Scientist: The target is a bacterial YkgJ family cysteine cluster protein, and the site is chemically mixed. Acidic side chains sit near basic ones, greasy and aromatic residues lie between them, and loops expose backbone. An antibody Fv has to answer those charges and still cover the nonpolar parts. Structures and outcomes alike are computed here, with no experimental measurements behind them. Numbering runs sequentially along each chain.
Target sequence: MTDLEFEELCIRCGGCCGSFDGNPCEHLRRDEKGLCYCAIYENRFGWHKTVSRRELECVPIIEKLTEEWIGEHVCAYKRKFEKN
Starting HC and LC, the first template: VH: QVQLQQPGAELVKPGASVKLSCKASGYTFTDYFLHWVKQRPGRGLEWIGRIDPFFDKPAYNEKFKSKATLQVDKPSSTAYMQLSSLTSEDSAVYYCARGHNGRSDNAAYWGQGTTLTVSS VL: QAVVTQESALTTSPGETVTLTCRSSTGAGIRLRSENWVQEKPDHLFTGLIGGKSYKQPGVPARFSGSLIGDKAALTITGGQTEDEAIYFCALRALFARVFGGGTKLTVL

The two are predicted to dock like this:
């Protein structure tokens, strides 16, 4: 699977960035269709603040699959790798 | 400030069902998973399952899939665990605990537990 | 299926440093993103100590810290106190499941 094919699996639900709770990453945005994106996508990896000023670490999604977050069952990556 | 309130004790007969409650306060109920844990003397802790209260979406330990059913009532900020076909092996203390959401500010808070006694 | 292993008992003295460990039976490395350390004191009093990414929970004394040592998660108590006598559980997470270790009974003499 190419890197582009892997990135295209994402349905842009934003759950891993806290889109479903009241304390998302400060860089989380929604486009005009309501799909989530990161305002600093090319520089997204590392430690960031949430809207309530707590710490959150952004890493490649494959490394986050053992973490829990509200709405995680919606995540296309978790769904794909749950069966494997 | 964060509180998970559980009844102290339940006494039930073998073969019956019971519904244990966990009332949450001091935080936004739908922002955190709620976990259920079983403790028997000398047996440590067993994770039963968790529920995503925003989506009403449970996940279970395979050992408990036929025993436990997890539910929430969002208006009352209350989680429930139903245990079916009770036997003496189900006699234990059952805890609810607020889970993490992947952030540094996410403390784990535990209820005081409900002691379930299954006795004929 | 994964089994999480902890020391069954450890003894320390006030002022000493003690390290409790937690290991998965699958041999996979433990990531500090998903581990939890909880303390049980008498009358079923559970307190979360360390959350994912080794973050210390609010109000937990400075002497408690989480780390990764080889393939094990570790809870270190630097300068242990008599009130640290308790049972310490480690829990690890995989996708939608969580597994507790058997707990370590720490005695402070």
């Amino acid at each position: 699977m190419t890197d582009l094919e892997f990135e295209e699996l994402c349905i842009r639900c934003g759950g891993c960035c806290g889109s479903f709770d009241g304390n998302p990453c400060e860089h989380l945005r929604r486009d005009e269709k309501g799909l989530c994106y990161c305002a600093i996508y090319e520089n997204r990896f590392g430690w960031h603040k949430t809207v309530s000023r707590r710490e959150l670490e952004c890493v490649p999604i494959i490394e986050k699959l053992t973490e829990e977050w509200i709405g995680e069952h919606v995540c296309a990556y978790k769904r794909k790798f749950e069966k494997n | 400030q964060v509180q998970l309130q559980q009844p102290g004790a339940e006494l039930v007969k073998p073969g019956a069902s019971v519904k244990l409650s966990c009332k949450a306060s001091g935080y936004t109920f739908t922002d955190y998973f709620l976990h259920w844990v079983k403790q028997r003397p000398g047996r440590g802790l067993e994770w039963i399952g968790r529920i995503d209260p925003f989506f009403d979406k449970p996940a279970y330990n395979e050992k408990f899939k036929s025993k436990a059913t997890l539910q929430v009532d969002k208006p009352s900020s209350t989680a429930y665990m139903q245990l079916s076909s009770l036997t003496s092996e189900d006699s234990a203390v059952y805890y609810c605990a607020r889970g993490h959401n992947g952030r540094s500010d996410n403390a784990a808070y535990w209820g005081q537990g409900t002691t379930l006694t299954v006795s004929s | 299926q994964a089994v999480v292993t902890q020391e069954s008992a450890l003894t320390t003295s006030p002022g000493e440093t003690v390290t409790l460990t937690c290991r998965s039976s699958t041999g996979a490395g433990i990531r500090l993103r998903s581990e939890n350390w909880v303390q049980e004191k008498p009358d079923h009093l559970f307190t979360g100590l360390i959350g994912g990414k080794s973050y210390k929970q609010p109000g937990v004394p400075a002497r408690f810290s989480g780390s990764l040592i080889g393939d094990k998660a570790a809870l270190t108590i630097t300068g242990g106190q008599t009130e640290d006598e308790a049972i310490y559980f480690c829990a690890l997470r995989a996708l939608f499941a969580r597994v507790f270790g058997g707990g370590t009974k720490l005695t402070v003499l």
The first candidate carries two edits in CDR-H2: HC R to L at position 50 and HC F to Y at position 55. What becomes of it?

Colleague: The calculation strongly disfavors it, so the template stays. In the template, HC R50 forms a salt bridge with target E72, while HC F55 lies against target F20, G71 and H73. The candidate gives no binding pose that can be trusted, so its new contacts can't be read. L has no charge to offer E72, which may be part of the loss, but the edits aren't separated.

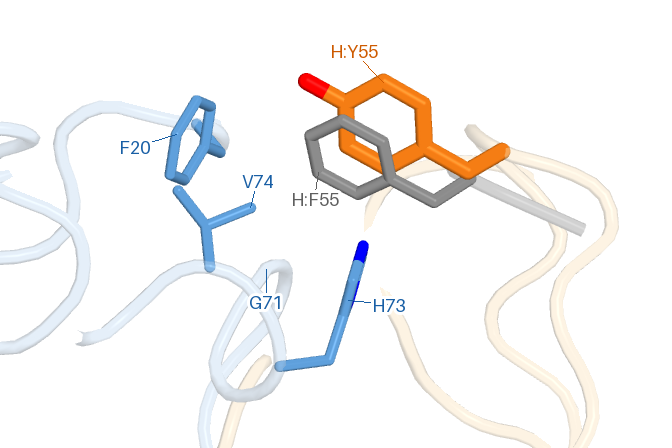
HC F to Y at position 55, with the old side chain gray, the new one orange and target F20, G71, H73 and V74 blue, the variant laid onto the earlier pose. Dashes in these pictures mark polar contacts in a single prediction; the text counts only contacts that most of the models share.

Scientist: Next, HC D to L at position 52, also in CDR-H2, and LC R to K at position 31, in CDR-L1. Does the acid matter there?

Colleague: Predicted affinity falls a long way, and the template is unchanged. HC D52 touches target I70, and its side chain hydrogen-bonds to the backbone of target G71. LC R31 has no steady contact to lose. The candidate's pose is again unreliable. L can cover I70 but its side chain can't hydrogen-bond, so losing the G71 bond is a plausible cause.

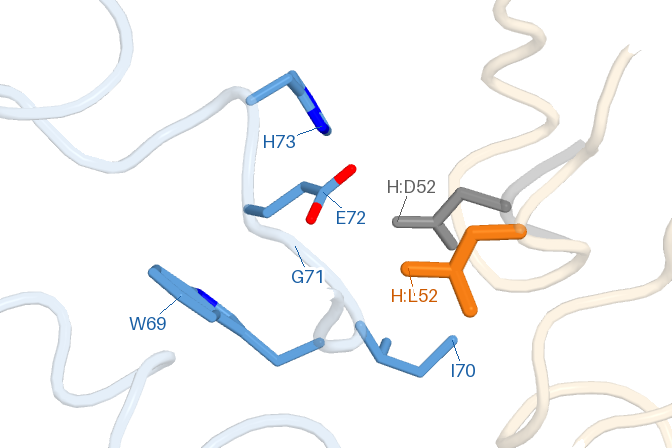
HC D to L at position 52, laid onto the earlier pose, with target W69, I70, G71, E72 and H73.

Scientist: Now HC H to Y at position 35, in CDR-H1, with LC F to R at position 96, in CDR-L3. Can a charge stand in for an aromatic ring?

Colleague: The prediction hardly moves, and the template stays. HC H35 hydrogen-bonds to target E68, and Y35 does the same. LC F96 covers target E72, K78 and E82; R96 instead forms a salt bridge with E82. Nearby, HC F55 picks up target V74 while LC L95 loses L65. Perhaps the new charge pair roughly repays the lost packing.

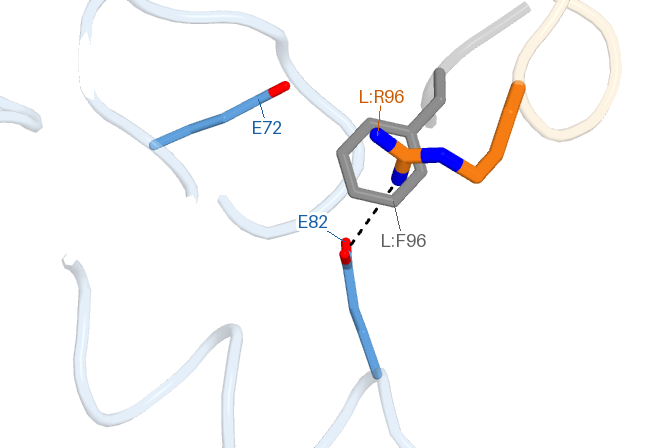
LC F to R at position 96, with the old binder laid onto the new pose, and target E72 and E82.

Scientist: Three edits together: HC F to L at position 33 in CDR-H1, HC D to V at position 52, and LC F to N at position 96. How does that fare?

Colleague: It comes out behind in the prediction, and the template holds. HC F33 sits over target E68, W69, I70 and E72; D52 and LC F96 have the roles already described. No dependable pose emerges, so the loss can't be assigned to one edit. Like L before it, V at position 52 can't make the side-chain bond to G71, which may contribute.

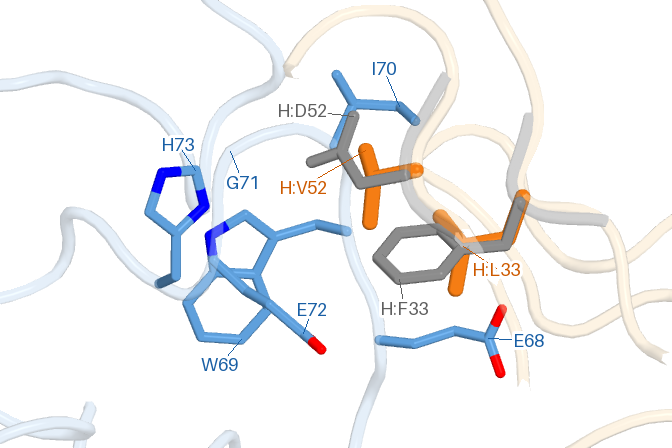
HC F to L at position 33 and HC D to V at position 52, laid onto the earlier pose, with target E68, W69, I70, G71, E72 and H73.

Scientist: The same H1 position, now polar: HC F to Q at position 33, alongside HC S to T at position 104 in CDR-H3.

Colleague: Predicted affinity drops sharply, so neither edit is kept. HC S104 lies against target E55, pairs with it backbone to backbone, and also bonds to its backbone through the side chain. The candidate's pose is too uncertain to show what T104 or Q33 does. A polar Q is probably a poor match for W69 and I70, though the S104 edit may share the blame.

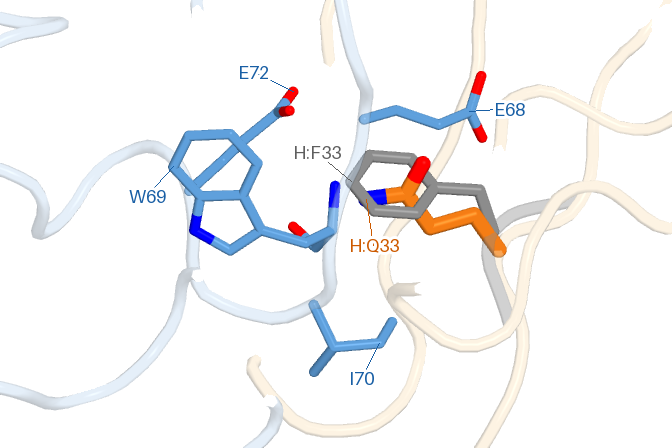
HC F to Q at position 33, laid onto the earlier pose, with target E68, W69, I70 and E72.

Scientist: Staying in CDR-H1: HC D to R at position 31 and HC Y to H at position 32. What does reversing a charge do?

Colleague: The calculation favors this candidate, and both edits enter the template. HC D31 rests against target D21, acid beside acid. R31 covers D21 and G22, and its side chain hydrogen-bonds to the D21 backbone. Position 32 only grazes target I70, as Y or as H. A positive side chain likely suits the acidic D21 better, although the pair was tried together.

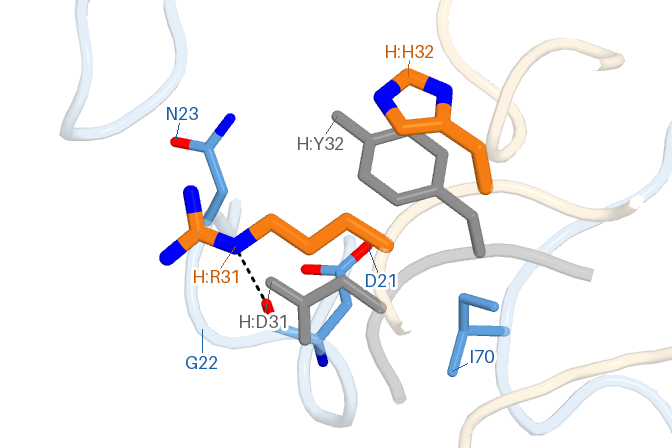
HC D to R at position 31 and HC Y to H at position 32, with target D21, G22, N23 and I70.

Scientist: Then two edits that keep the charge: HC D to E at position 105, in CDR-H3, and LC R to K at position 93, in CDR-L3.

Colleague: It ranks level with the template, which stays. HC D105 contacts target R54 and forms a salt bridge with it; E105 has no steady contact. LC R93 lies against target T66, and K93 does too. The contacts don't say why losing the R54 bridge costs so little.

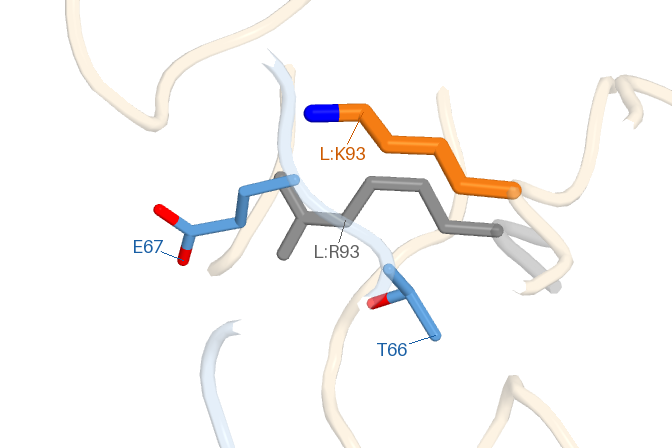
LC R to K at position 93, with target T66 and E67.

Scientist: Back to CDR-H2 with a large aromatic: HC D to W at position 52, plus LC R to G at position 98 in CDR-L3.

Colleague: This one lands far behind in the prediction, and the template stands. D52 still bonds to the G71 backbone in the template, and LC R98 forms a salt bridge with target E68. The candidate has no pose to rely on. G98 has no charge to pair with E68, so that loss may add to whatever W52 does.

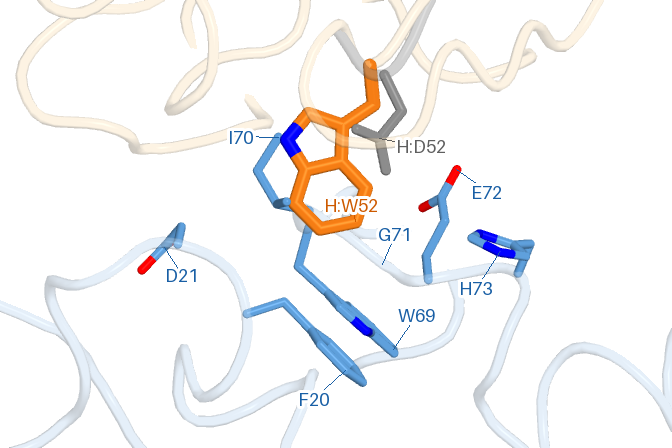
HC D to W at position 52, laid onto the earlier pose, with target F20, D21, W69, I70, G71, E72 and H73.

Scientist: LC R to K at position 93 returns, this time with LC L to I at position 95, also in CDR-L3.

Colleague: Predicted affinity rises, and both edits go into the template. LC L95 touches only target L65. I95 reaches L65, K78, F81 and E82, and its backbone hydrogen-bonds to K78. K93 merely skims T66. There are costs: HC R50 loses packing against E68, and HC D105 loses its R54 salt bridge. Since K93 came out level with a different partner, I95 is the likelier source of the gain, but that isn't proof.

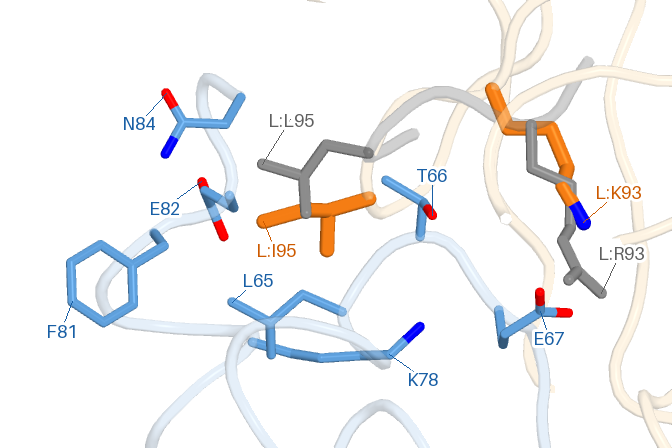
LC L to I at position 95 and LC R to K at position 93, with target L65, T66, E67, K78, F81, E82 and N84.

Scientist: What if side chains are trimmed: HC R to G at position 31, LC R to I at position 31 and LC A to G at position 94?

Colleague: The prediction puts it behind, so the template keeps its residues. HC G31 barely meets D21 and I70, and the R31 bond to the D21 backbone is gone. LC position 31 has no steady contact either way, and LC A94 had only faint ones with T66 and N84. The binder also shifts, and HC H35 loses its bond to E68. G simply has no side chain to reach D21, a likely part of the loss.

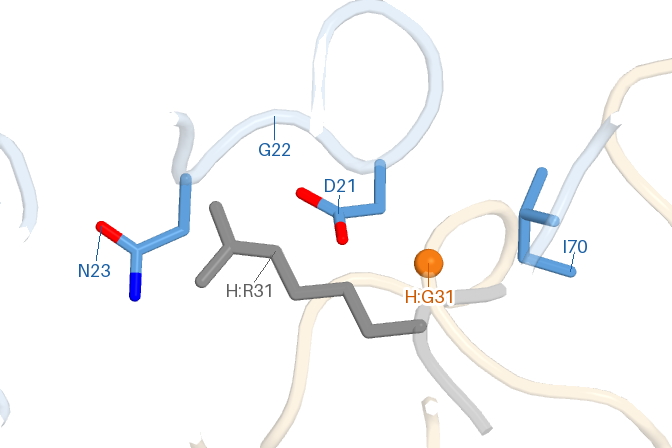
HC R to G at position 31, with target D21, G22, N23 and I70.

Scientist: Now CDR-H3: HC G to I at position 102 and HC N to D at position 106, with LC K to R at position 93, which restores the original residue.

Colleague: It comes out ahead in the prediction, and all three edits are carried forward. HC G102 only brushes target E67; I102 makes a backbone hydrogen bond to target R54. Position 106 has no steady contact before or after, and LC position 93 stays marginal. Nearby, HC R103 gains C17, G18 and a backbone bond to N23, while HC S104 loses its contacts with E55. With gains and losses mixed, the contacts don't settle the cause.

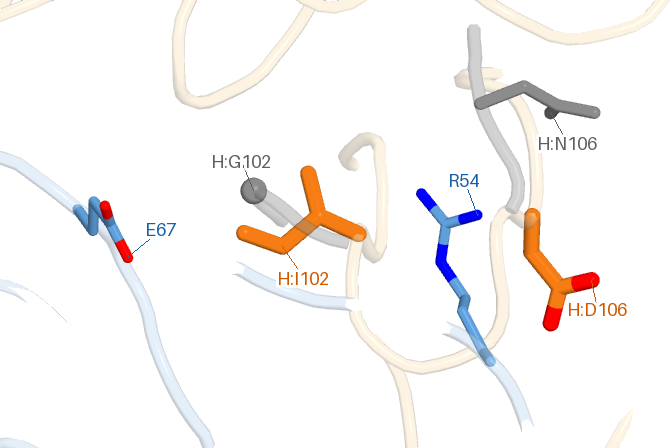
HC G to I at position 102 and HC N to D at position 106, with target R54 and E67.

Scientist: Two of the next edits add positive charge: HC S to R at position 104 and LC K to R at position 53, in CDR-L2. The third is HC H to N at position 100, in CDR-H3.

Colleague: No real change is predicted, so the template stays. HC R104 forms a salt bridge with E55, pairs with its backbone and covers target W47. LC R53 forms salt bridges with target E57 and E67, where K53 barely made contact. HC position 100 just grazes E68 in both. Against that, HC I102 loses its R54 bond and R103 leaves C17 and G18, which may offset the new charge pairs.

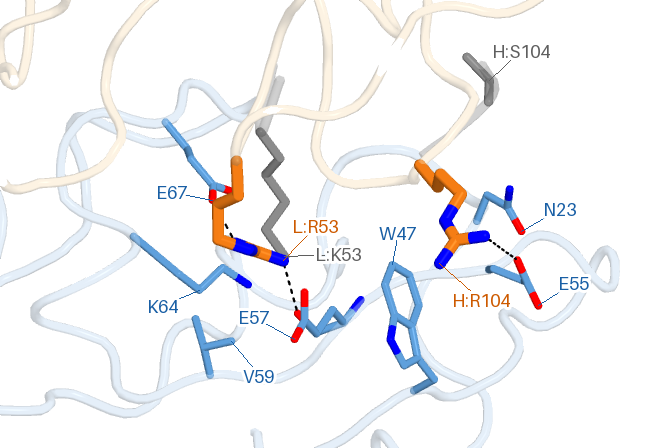
LC K to R at position 53 and HC S to R at position 104, with target N23, W47, E55, E57, V59, K64 and E67.

Scientist: HC S to R at position 104 again, now with HC F to L at position 33. Can L do the ring's job?

Colleague: The calculation favors it, and both edits join the template. HC L33 still covers E68, W69 and I70, giving up only E72. R104 again pairs with E55 by charge and backbone, and lies against W47. HC R50 regains E68, though I102 loses its R54 bond. L probably works because it stays nonpolar beside W69 and I70. The gain belongs to the pair, since neither edit was tried alone.

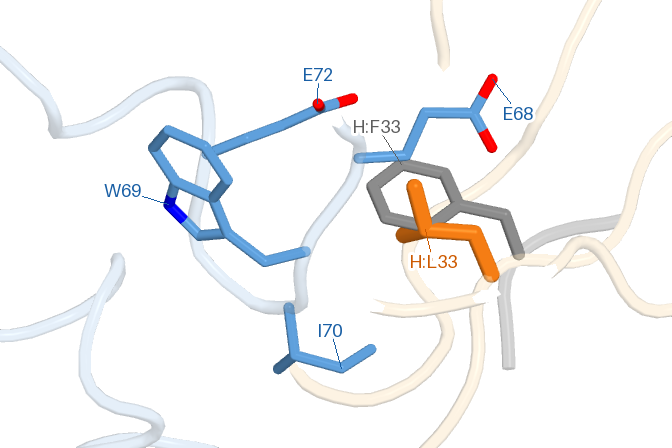
HC F to L at position 33, with target E68, W69, I70 and E72.

Scientist: HC D to L at position 52 comes back, with HC G to S at position 99 in CDR-H3 and LC R to I at position 93. Does the improved template tolerate it?

Colleague: No, predicted affinity falls steeply and the template is kept. D52 still holds the G71 backbone and I70, LC R93 lies against T66 and E68, and G99 has no steady contact. The pose can't be trusted once more. The missing side-chain bond to G71 is again a plausible reason, though I93 also gives up a charge near E68.

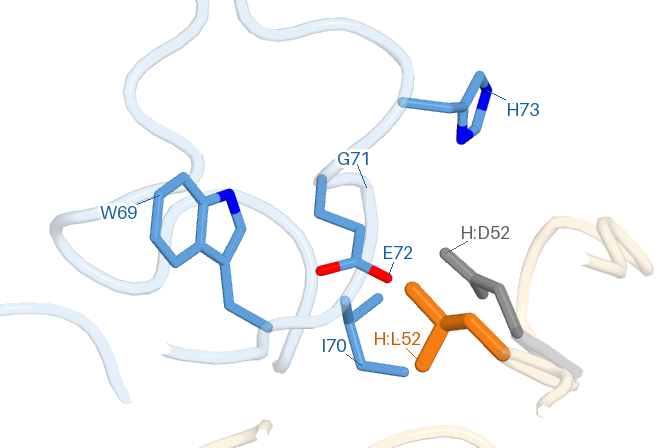
HC D to L at position 52, laid onto the earlier pose, with target W69, I70, G71, E72 and H73.

Scientist: And HC H to N at position 100, with LC S to Q at position 34 in CDR-L1?

Colleague: The two are predicted to be about equal, so the template stays. HC position 100 grazes E68 as either residue, and LC Q34 rests against T66 just as S34 does. HC I102 loses its contact with target C16. With the edited positions behaving alike, a flat result is unsurprising.

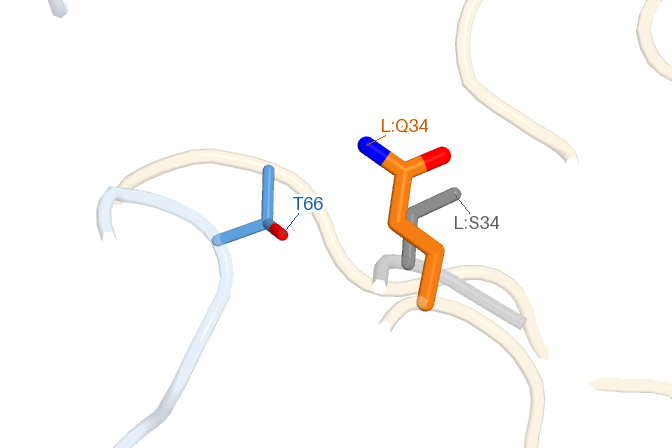
LC S to Q at position 34, with target T66.

Scientist: Which design is the overall best, then?

Colleague: The template that took in HC L33 and R104. Relative to the start it carries HC R31, H32, L33, I102, R104 and D106, and LC I95. It is predicted to be far better than the start, with a confident modelled interface, but whether it really binds is unknown.
Final HC and LC: VH: QVQLQQPGAELVKPGASVKLSCKASGYTFTRHLLHWVKQRPGRGLEWIGRIDPFFDKPAYNEKFKSKATLQVDKPSSTAYMQLSSLTSEDSAVYYCARGHNIRRDDAAYWGQGTTLTVSS VL: QAVVTQESALTTSPGETVTLTCRSSTGAGIRLRSENWVQEKPDHLFTGLIGGKSYKQPGVPARFSGSLIGDKAALTITGGQTEDEAIYFCALRAIFARVFGGGTKLTVL

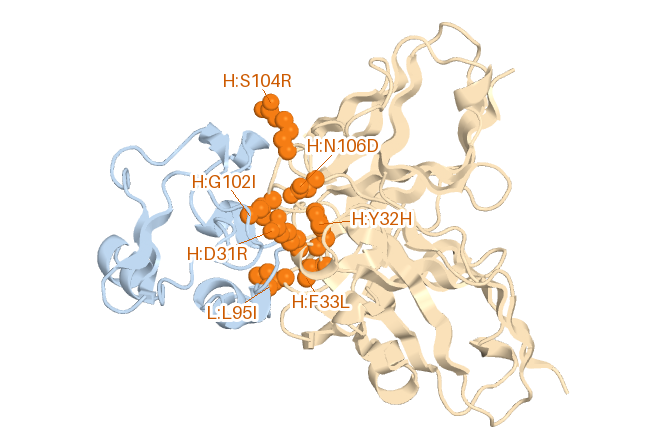
The whole final complex, target pale blue and binder pale orange, with the side chains that differ from the start as orange spheres.

Scientist: What does this target want from a binder?

Colleague: The predictions favor an acid at HC position 52, bonded to the G71 backbone. L, V and W all came with losses there, though always beside other edits. They favor positive side chains facing the target's acids: HC R31 at D21, HC R50 at E68 and E72, HC R104 at E55, and LC R98 at E68. The evidence for R50 and R98 is only that removing each, in company, went badly.

HC position 33 should be nonpolar over W69 and I70. L succeeds beside R104, while Q fell far behind in its pair. LC position 95 seems to prefer I, which reaches L65, K78, F81 and E82. LC position 96 looks more flexible, since F and R came out level, whereas N appeared only in a weaker combination.

What to avoid is giving up the D52 bond, stripping charge that faces an acid, or placing a polar side chain over W69 and I70. Edits at barely touching positions, such as HC position 100, promise little by these predictions.